# Fitting a helical minibinder to HPr

How do you cover a protein surface that is part oil and part salt? On the bacterial phosphocarrier protein HPr, our site sets leucine and methionine side chains beside arginine, lysine, histidine and serine. Nonpolar groups gain from being buried, while polar groups give up water at a cost and need partners in return. Our 94-residue binder has to deal with both.

Here is the target: MLVEKFVIQNKTGLHARPASLFVKKASSFKCSIKIKKDETEVDAKSMLSVLTLGAGQGTTITITTDGEDEKEAMQELLNLLQEIKE

And here is the starting design: SVRRELIRKVRELLRKVRAIDIEKMSTEEARKIMEEVLNIVLDIMEELDDDDPLFKAFEEMMDQIREIKPPENSPKNYLRKIRPLRDVLEEYEQ

A model of the two together, with the target as the first chain:
């Protein structure tokens, strides 16, 4: 189980297209993936949950990956979050 | 550009929106339909310009969903924000 924090840097946060990219990437891995904002933790593979989490610019989120491919999942998700510029 | 694939996705979304019967759905059925609808909406948005009226209608719908606060944040209430897309989708299909 890996746990990492990330401060959302892009202007729109996890809204619309950024949310879609994140959820699709998360869904490509076998491990359990959770994303947490404040006290709310949701399944990172659910589009509805991620979209409604409300993680905007400047928000600190916590990503948890747990399973067979947890290391690759964490690396790819953090890379994706750093590369989103919109 | 392959407009036929875009129109196919619009037609698929329209069929799902027309089939929504909130009075007869369980919460779990509503959640499943919401996930399906949002995935199709976002796939369509990838093919649209930001100033396209359909793109703007999708953004407005998602903003309305995100503004629903507890205890009103149920899958059925989210579906009530989906229903208005019917008219926009029907116009776009033509």
């Amino acid at each position: 189980m890996l746990v990492e924090k990330f401060v959302i840097q892009n202007k729109t946060g996890l809204h619309a297209r950024p949310a879609s990219l994140f959820v699709k990437k998360a869904s490509s891995f076998k491990c359990s993936i959770k994303i947490k904002k404040d006290e709310t933790e949701v399944d990172a593979k659910s589009m509805l949950s991620v979209l409604t989490l409300g993680a905007g610019q400047g928000t600190t989120i916590t990503i948890t990956t747990d399973g067979e491919d947890e290391k690759e999942a964490m690396q790819e998700l953090l890379n994706l979050l750093q590369e989103i510029k919109e | 550009s392959v407009r036929r694939e875009l129109i196919r996705k619009v037609r698929e979304l329209l069929r799902k929106v027309r089939a929504i019967d909130i009075e007869k759905m369980s919460t779990e059925e509503a959640r499943k339909i919401m996930e399906e609808v949002l995935n199709i909406v976002l796939d369509i948005m990838e093919e649209l310009d930001d100033d396209d009226p359909l793109f703007k209608a999708f953004e407005e719908m998602m903003d309305q969903i995100r503004e629903i606060k507890p205890p009103e944040n149920s899958p059925k209430n989210y579906l009530r924000k989906i229903r208005p897309l019917r008219d926009v989708l029907e116009e776009y299909e033509q």

Nothing here has been tested at the bench, so every structure and every effect on binding is a model's prediction.

At the outset, the binder's second helix lays M34, L38 and L42 against the target, and its D43 and E46 form salt bridges with target K24. The third helix brings M62 and R66 to target L51, and the fourth brings Y78 to target L48. Each step makes a pair of substitutions in the best design so far.

## 1. F55→E + R66→G

With F55→E + R66→G, both in the third helix, predicted affinity increases. F55 had no lasting contact, while E55 brings a negative charge just within reach of target R17. Glycine gives up R66's hydrogen bond to target H15 and only grazes target L51.

The binder also settles differently: its L42 gains contact with target V23 and K24, its E46 leans on K24, and its E35 loses hydrogen bonds to the target backbone. Either substitution could be responsible, and we carry both forward.

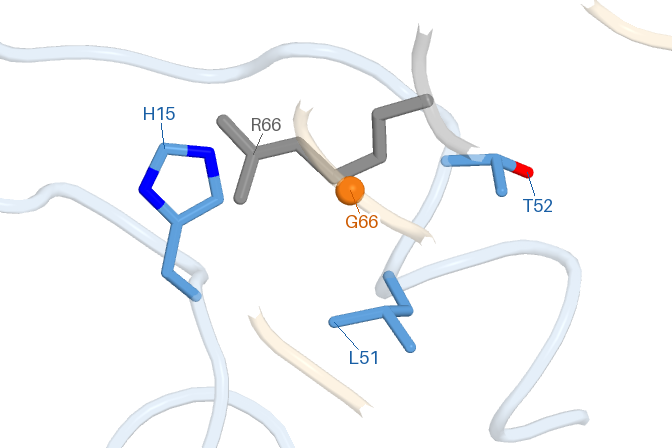
R66→G near target H15, L51 and T52, with the old side chain in gray, the new one in orange and target residues in blue. These views use one predicted model apiece and draw its polar contacts as dashes; the description keeps to bonds found in a majority of the models.

## 2. R31→I + L42→A

The pair R31→I + L42→A is predicted to impair binding. In the second helix, L42 lay across target S20, V23, K24 and M47; alanine reaches only K24. The binder also loses E46's salt bridge to K24 and I65's contact with target L51. Since R31 only brushed target L48, the smaller side chain at 42 is the likelier cause, and we keep the previous design.

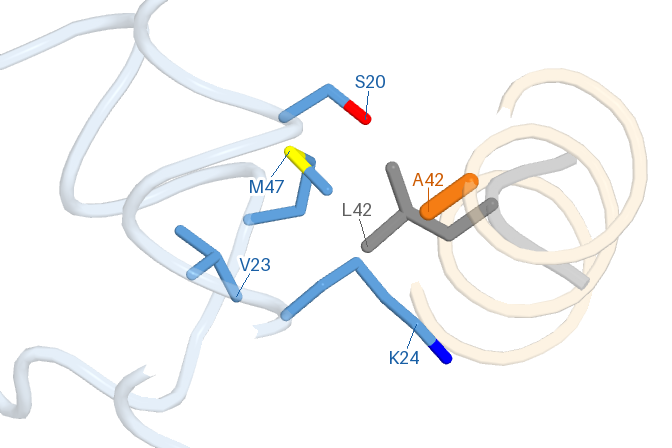
L42→A beside target S20, V23, K24 and M47.

## 3. E46→D + P71→S

Next, E46→D + P71→S comes out far behind in the prediction. Aspartate is one methylene shorter than glutamate. It keeps the salt bridge to target K24 but no longer rests against that side chain, and binder L42 loses target V23. Position 71, in a loop, stays off the target, although removing proline may loosen the backbone. The contacts do not fully explain so large a drop, and neither substitution is kept.

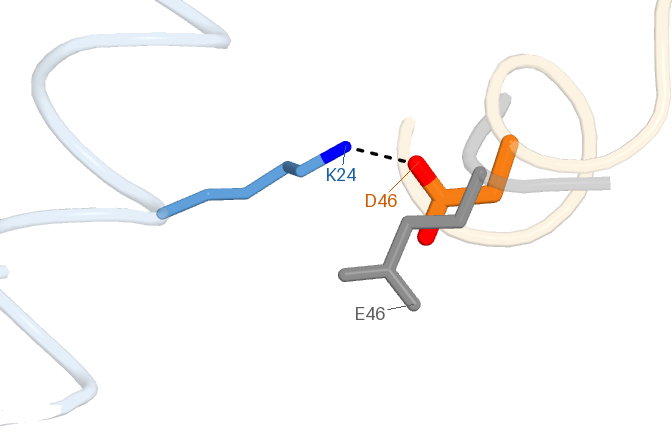
E46→D beside target K24.

## 4. E59→L + E60→R

In the third helix, E59→L + E60→R is predicted to boost binding. E59 formed a salt bridge with target R17, whereas leucine nestles against both A16 and R17. Why might that suit an arginine? Its charged tip sits on a hydrocarbon stalk, which leucine can cover while binder D50 and E55 pair with the charge.

Position 60 stays clear of the target, so leucine is the more plausible contributor, though it is not tested alone. Both substitutions join the best design so far.

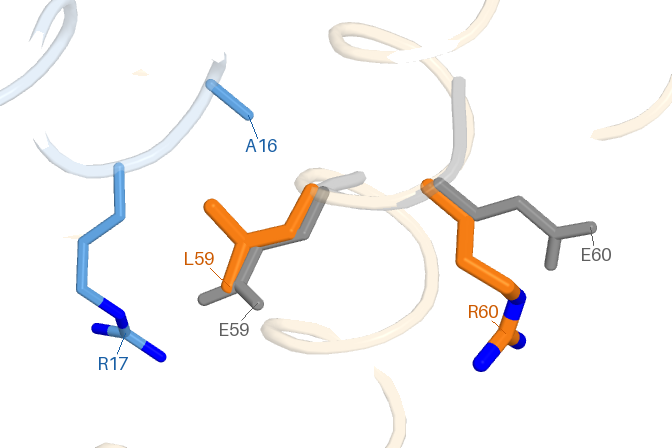
E59→L + E60→R near target A16 and R17.

## 5. E55→P + L59→E

When we make E55→P + L59→E, predicted affinity decreases. Proline removes position 55's salt bridge to target R17 and may strain the helix. The restored E59 only skims target A16 and R17, and binder M62 slips away from target M47. This fits a preference for leucine at 59, but proline may share the blame. We keep E55 and L59.

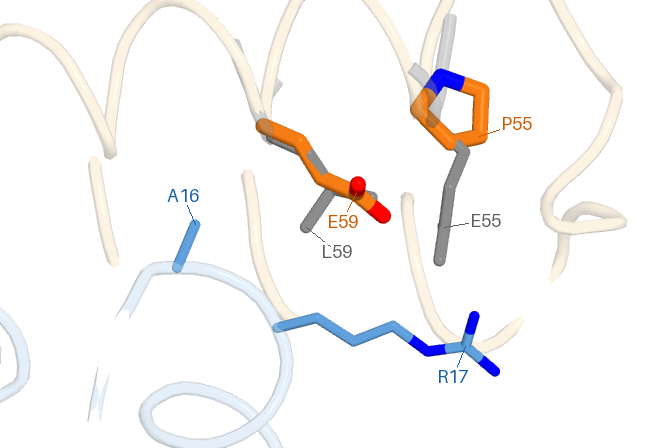
E55→P + L59→E near target A16 and R17.

## 6. E55→D + L59→F

At the same positions, E55→D + L59→F is expected to hurt. Aspartate still pairs with target R17, and phenylalanine still lies against A16 and R17, so the contacts offer no clear explanation. Perhaps the shorter acid or the rigid ring fits less comfortably. The pair is set aside.

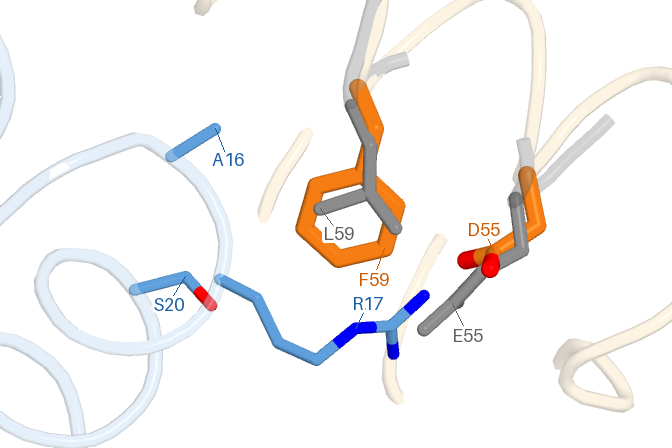
E55→D + L59→F near target A16, R17 and S20.

## 7. N73→D + R83→D

N73→D + R83→D leaves predicted affinity essentially unchanged. Neither the loop position 73 nor position 83 in the fourth helix engages the target, before or after. Extra negative charge away from the interface seems to offer little, and we do not adopt it.

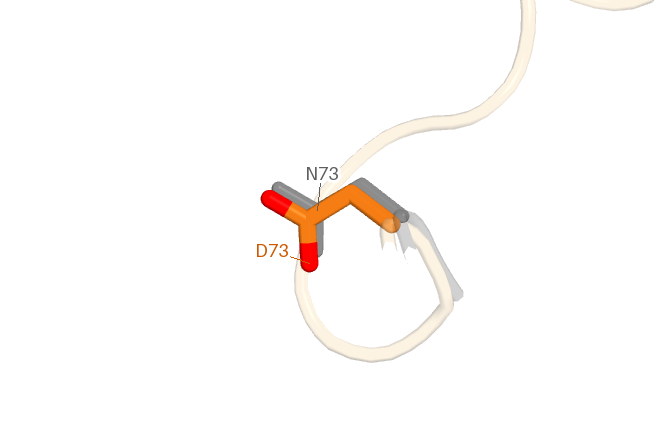
N73→D, with no target residue close enough to be drawn.

## 8. P53→E + I65→V

With P53→E + I65→V, both in the third helix, the prediction comes out about level. Position 53 remains out of contact, and valine meets target L51 just as isoleucine did. A slightly smaller branched side chain apparently serves here. The best design so far stands.

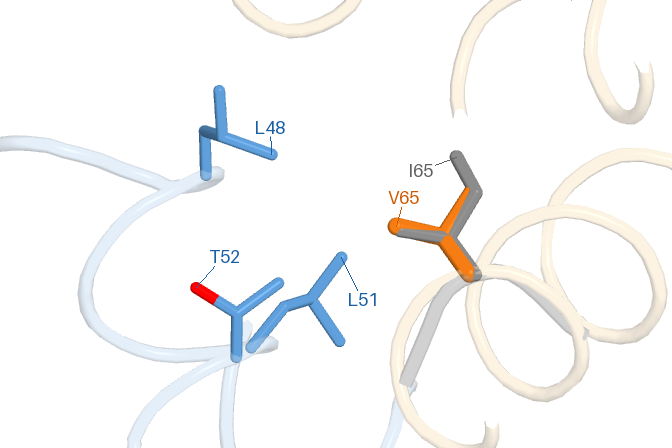
I65→V near target L48, L51 and T52.

## 9. M62→S + Y78→L

The combination M62→S + Y78→L is predicted to diminish binding. Methionine spanned target A16, M47 and L51, and the small, polar serine loses M47. Tyrosine covered target L48 and T52, which leucine scarcely reaches. Both substitutions probably leave nonpolar surface less well buried, but we cannot divide the cost between them. M62 and Y78 stay.

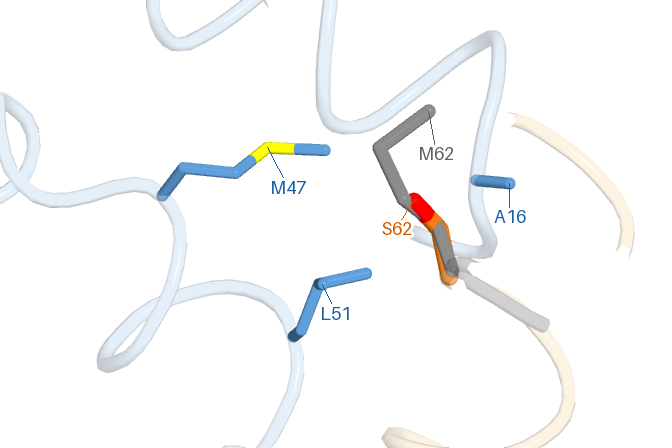
M62→S beside target A16, M47 and L51.

## 10. D43→E + D63→M

Predicted affinity falls with D43→E + D63→M. Glutamate has the same charge as D43, yet it loses the salt bridge to target K24, so reach and geometry seem to matter. D63, in the third helix, accepted a hydrogen bond from the backbone of target A16; methionine makes no such bond and only brushes H15 and A16. Either loss could account for the result, and we keep both aspartates.

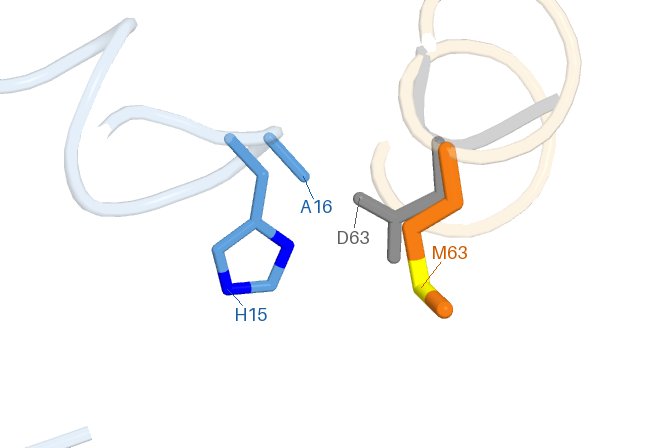
D63→M near target H15 and A16.

## 11. M62→L + G66→R

M62→L + G66→R is predicted to make little difference. Leucine preserves methionine's contacts with target A16, M47 and L51. The returning arginine hydrogen-bonds to the backbone of target T12 and L14 and lies along L14, H15 and L51, while binder D63 gains contact with A16.

Why no benefit? Ordering a long side chain and stripping away its water may cost what those contacts earn. This also cautions us against crediting glycine for step 1. The pair is not retained.

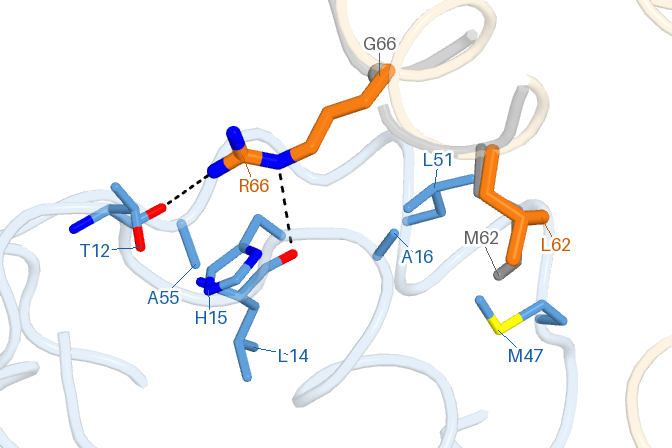
M62→L + G66→R near target T12, L14, H15, A16, M47 and L51.

## 12. E35→N + E46→Q

Back in the second helix, E35→N + E46→Q comes out behind in the prediction. Asparagine loses E35's hydrogen bond to target S46 and most of its contact with L48. Glutamine still rests against target K24 but, being neutral, cannot form the salt bridge. Either change could be costly, so both glutamates remain.

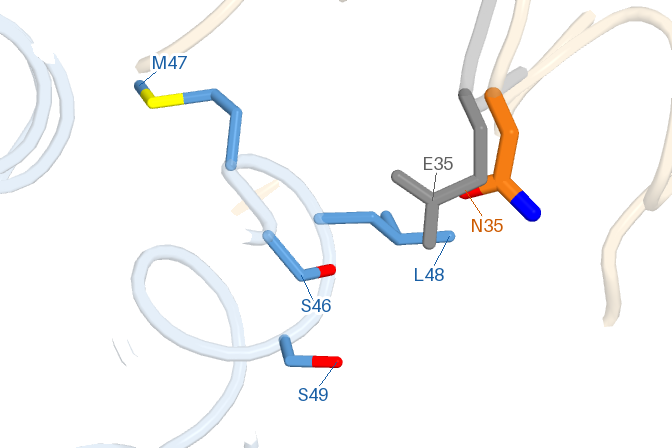
E35→N near target S46, M47, L48 and S49.

## 13. E35→Q + E46→D

Another pairing, E35→Q + E46→D, is predicted to impair binding. Glutamine at 35 also misses target S46 and only grazes L48. This time D46 keeps both the salt bridge and the close contact with target K24, so the lost contact in step 3 is no inevitable result of aspartate. Still, both designs carrying D46 trail in the prediction. We discard this pair too.

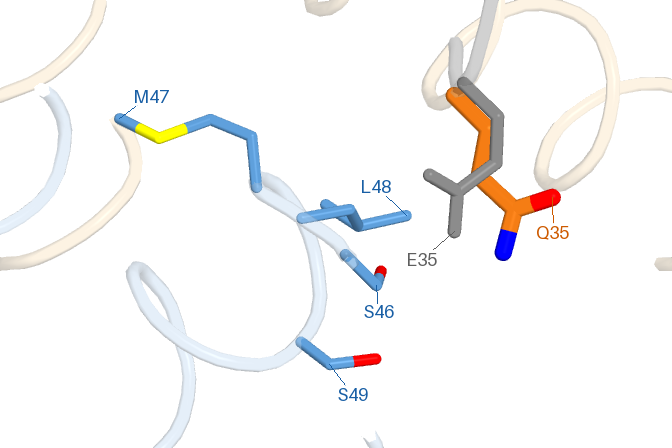
E35→Q near target S46, M47, L48 and S49.

## 14. E35→P + M62→L

For E35→P + M62→L, predicted affinity holds roughly steady. Proline gives up E35's contacts with target S46 and L48, while leucine again meets target A16, M47 and L51. Unless leucine is compensating, the hydrogen bond to S46 appears dispensable, which points toward position 46 as the trouble in steps 12 and 13. We stay with the best design so far.

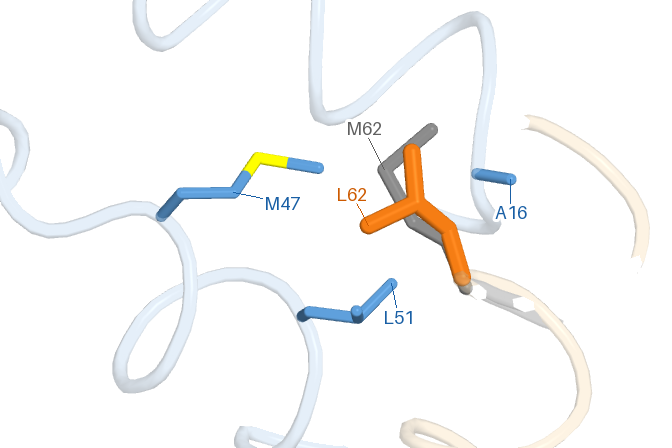
M62→L beside target A16, M47 and L51.

## 15. D50→E + Y78→W

D50→E + Y78→W is expected neither to help nor to hurt appreciably. In the loop after the second helix, glutamate loses D50's salt bridge and only skims target R17. Tryptophan covers target L48 and T52 as tyrosine did. Perhaps binder E55 is partner enough for R17, or the larger ring offsets a loss. Neither substitution goes forward.

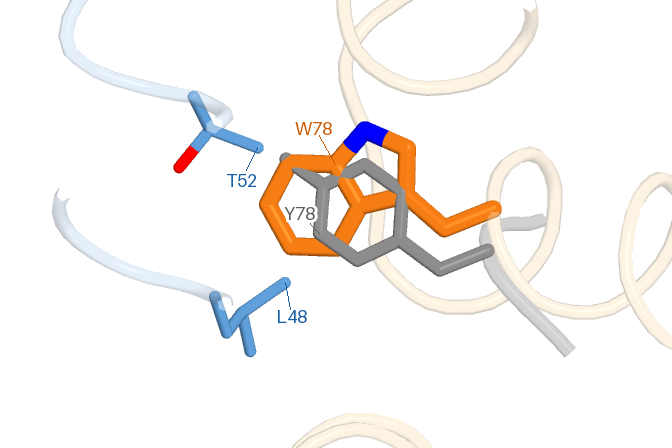
Y78→W beside target L48 and T52.

## 16. L42→Y + D50→S

With L42→Y + D50→S, predicted affinity decreases sharply. Tyrosine gains a hydrogen bond to the backbone of target K24 but loses V23, and binder E46 no longer leans on K24. Serine at 50 lets go of target R17 altogether. Because step 15 tolerated losing that salt bridge, an ill-fitting ring at 42 is the stronger suspect. The pair is dropped.

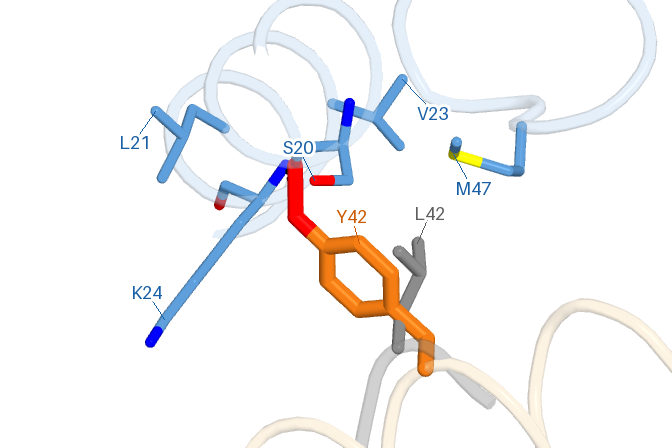
L42→Y near target S20, L21, V23, K24 and M47.

## 17. L42→E + L59→E

L42→E + L59→E is predicted to diminish binding greatly. E42 gains a salt bridge to target K24 but loses S20 and V23. E59 touches target A16 without engaging R17, and binder D63 loses its hydrogen bond to the A16 backbone. Placing charges where leucines covered the target probably costs more than the new ion pair repays. Both leucines stay.

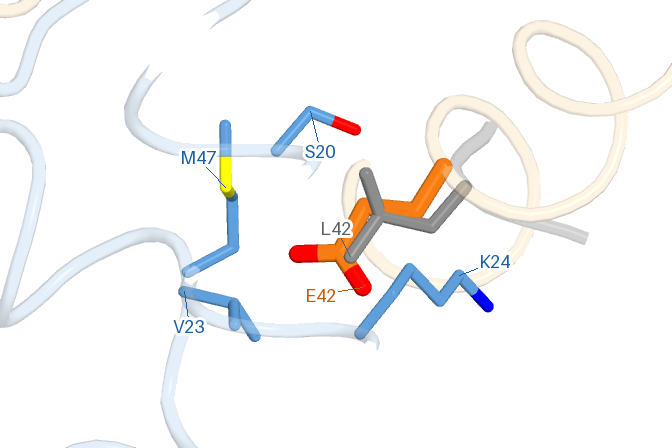
L42→E beside target S20, V23, K24 and M47.

## What HPr asks of a binder

The best design overall comes from step 4. It carries F55→E + E59→L + E60→R + R66→G and comes out far ahead of the start in the prediction, with a confidently modelled interface.

Here is its sequence: SVRRELIRKVRELLRKVRAIDIEKMSTEEARKIMEEVLNIVLDIMEELDDDDPLEKAFLRMMDQIGEIKPPENSPKNYLRKIRPLRDVLEEYEQ

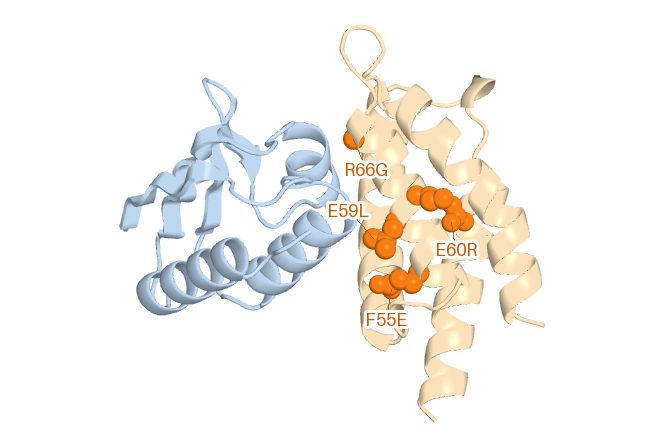
The final complex, with the target in pale blue, the binder in pale orange and side chains that differ from the start as orange spheres.

The predictions favor a nonpolar center with well-fitted side chains. Leucine at binder position 42 covers target S20, V23, K24 and M47, and leucine at 59 covers target A16 and R17. Position 62 takes methionine or leucine against target M47 and L51, position 65 isoleucine or valine against L51, and position 78 a large aromatic over L48 and T52. Binder M34 and L38 also cover target L48, though they are never varied.

Around that center, the predictions favor acids of the right length: binder D43 and E46 for target K24, E55 for target R17, and D63 for the backbone of target A16. Binder positions 35, 50 and 66 look more forgiving.

Because substitutions come in pairs, these preferences remain inferences. They argue against shrinking, enlarging or charging the leucines at 42 and 59, against trimming 62 and 78 together, and against assuming that aspartate and glutamate are interchangeable. Above all, they argue against giving up a snug nonpolar fit just to add a hydrogen bond or salt bridge.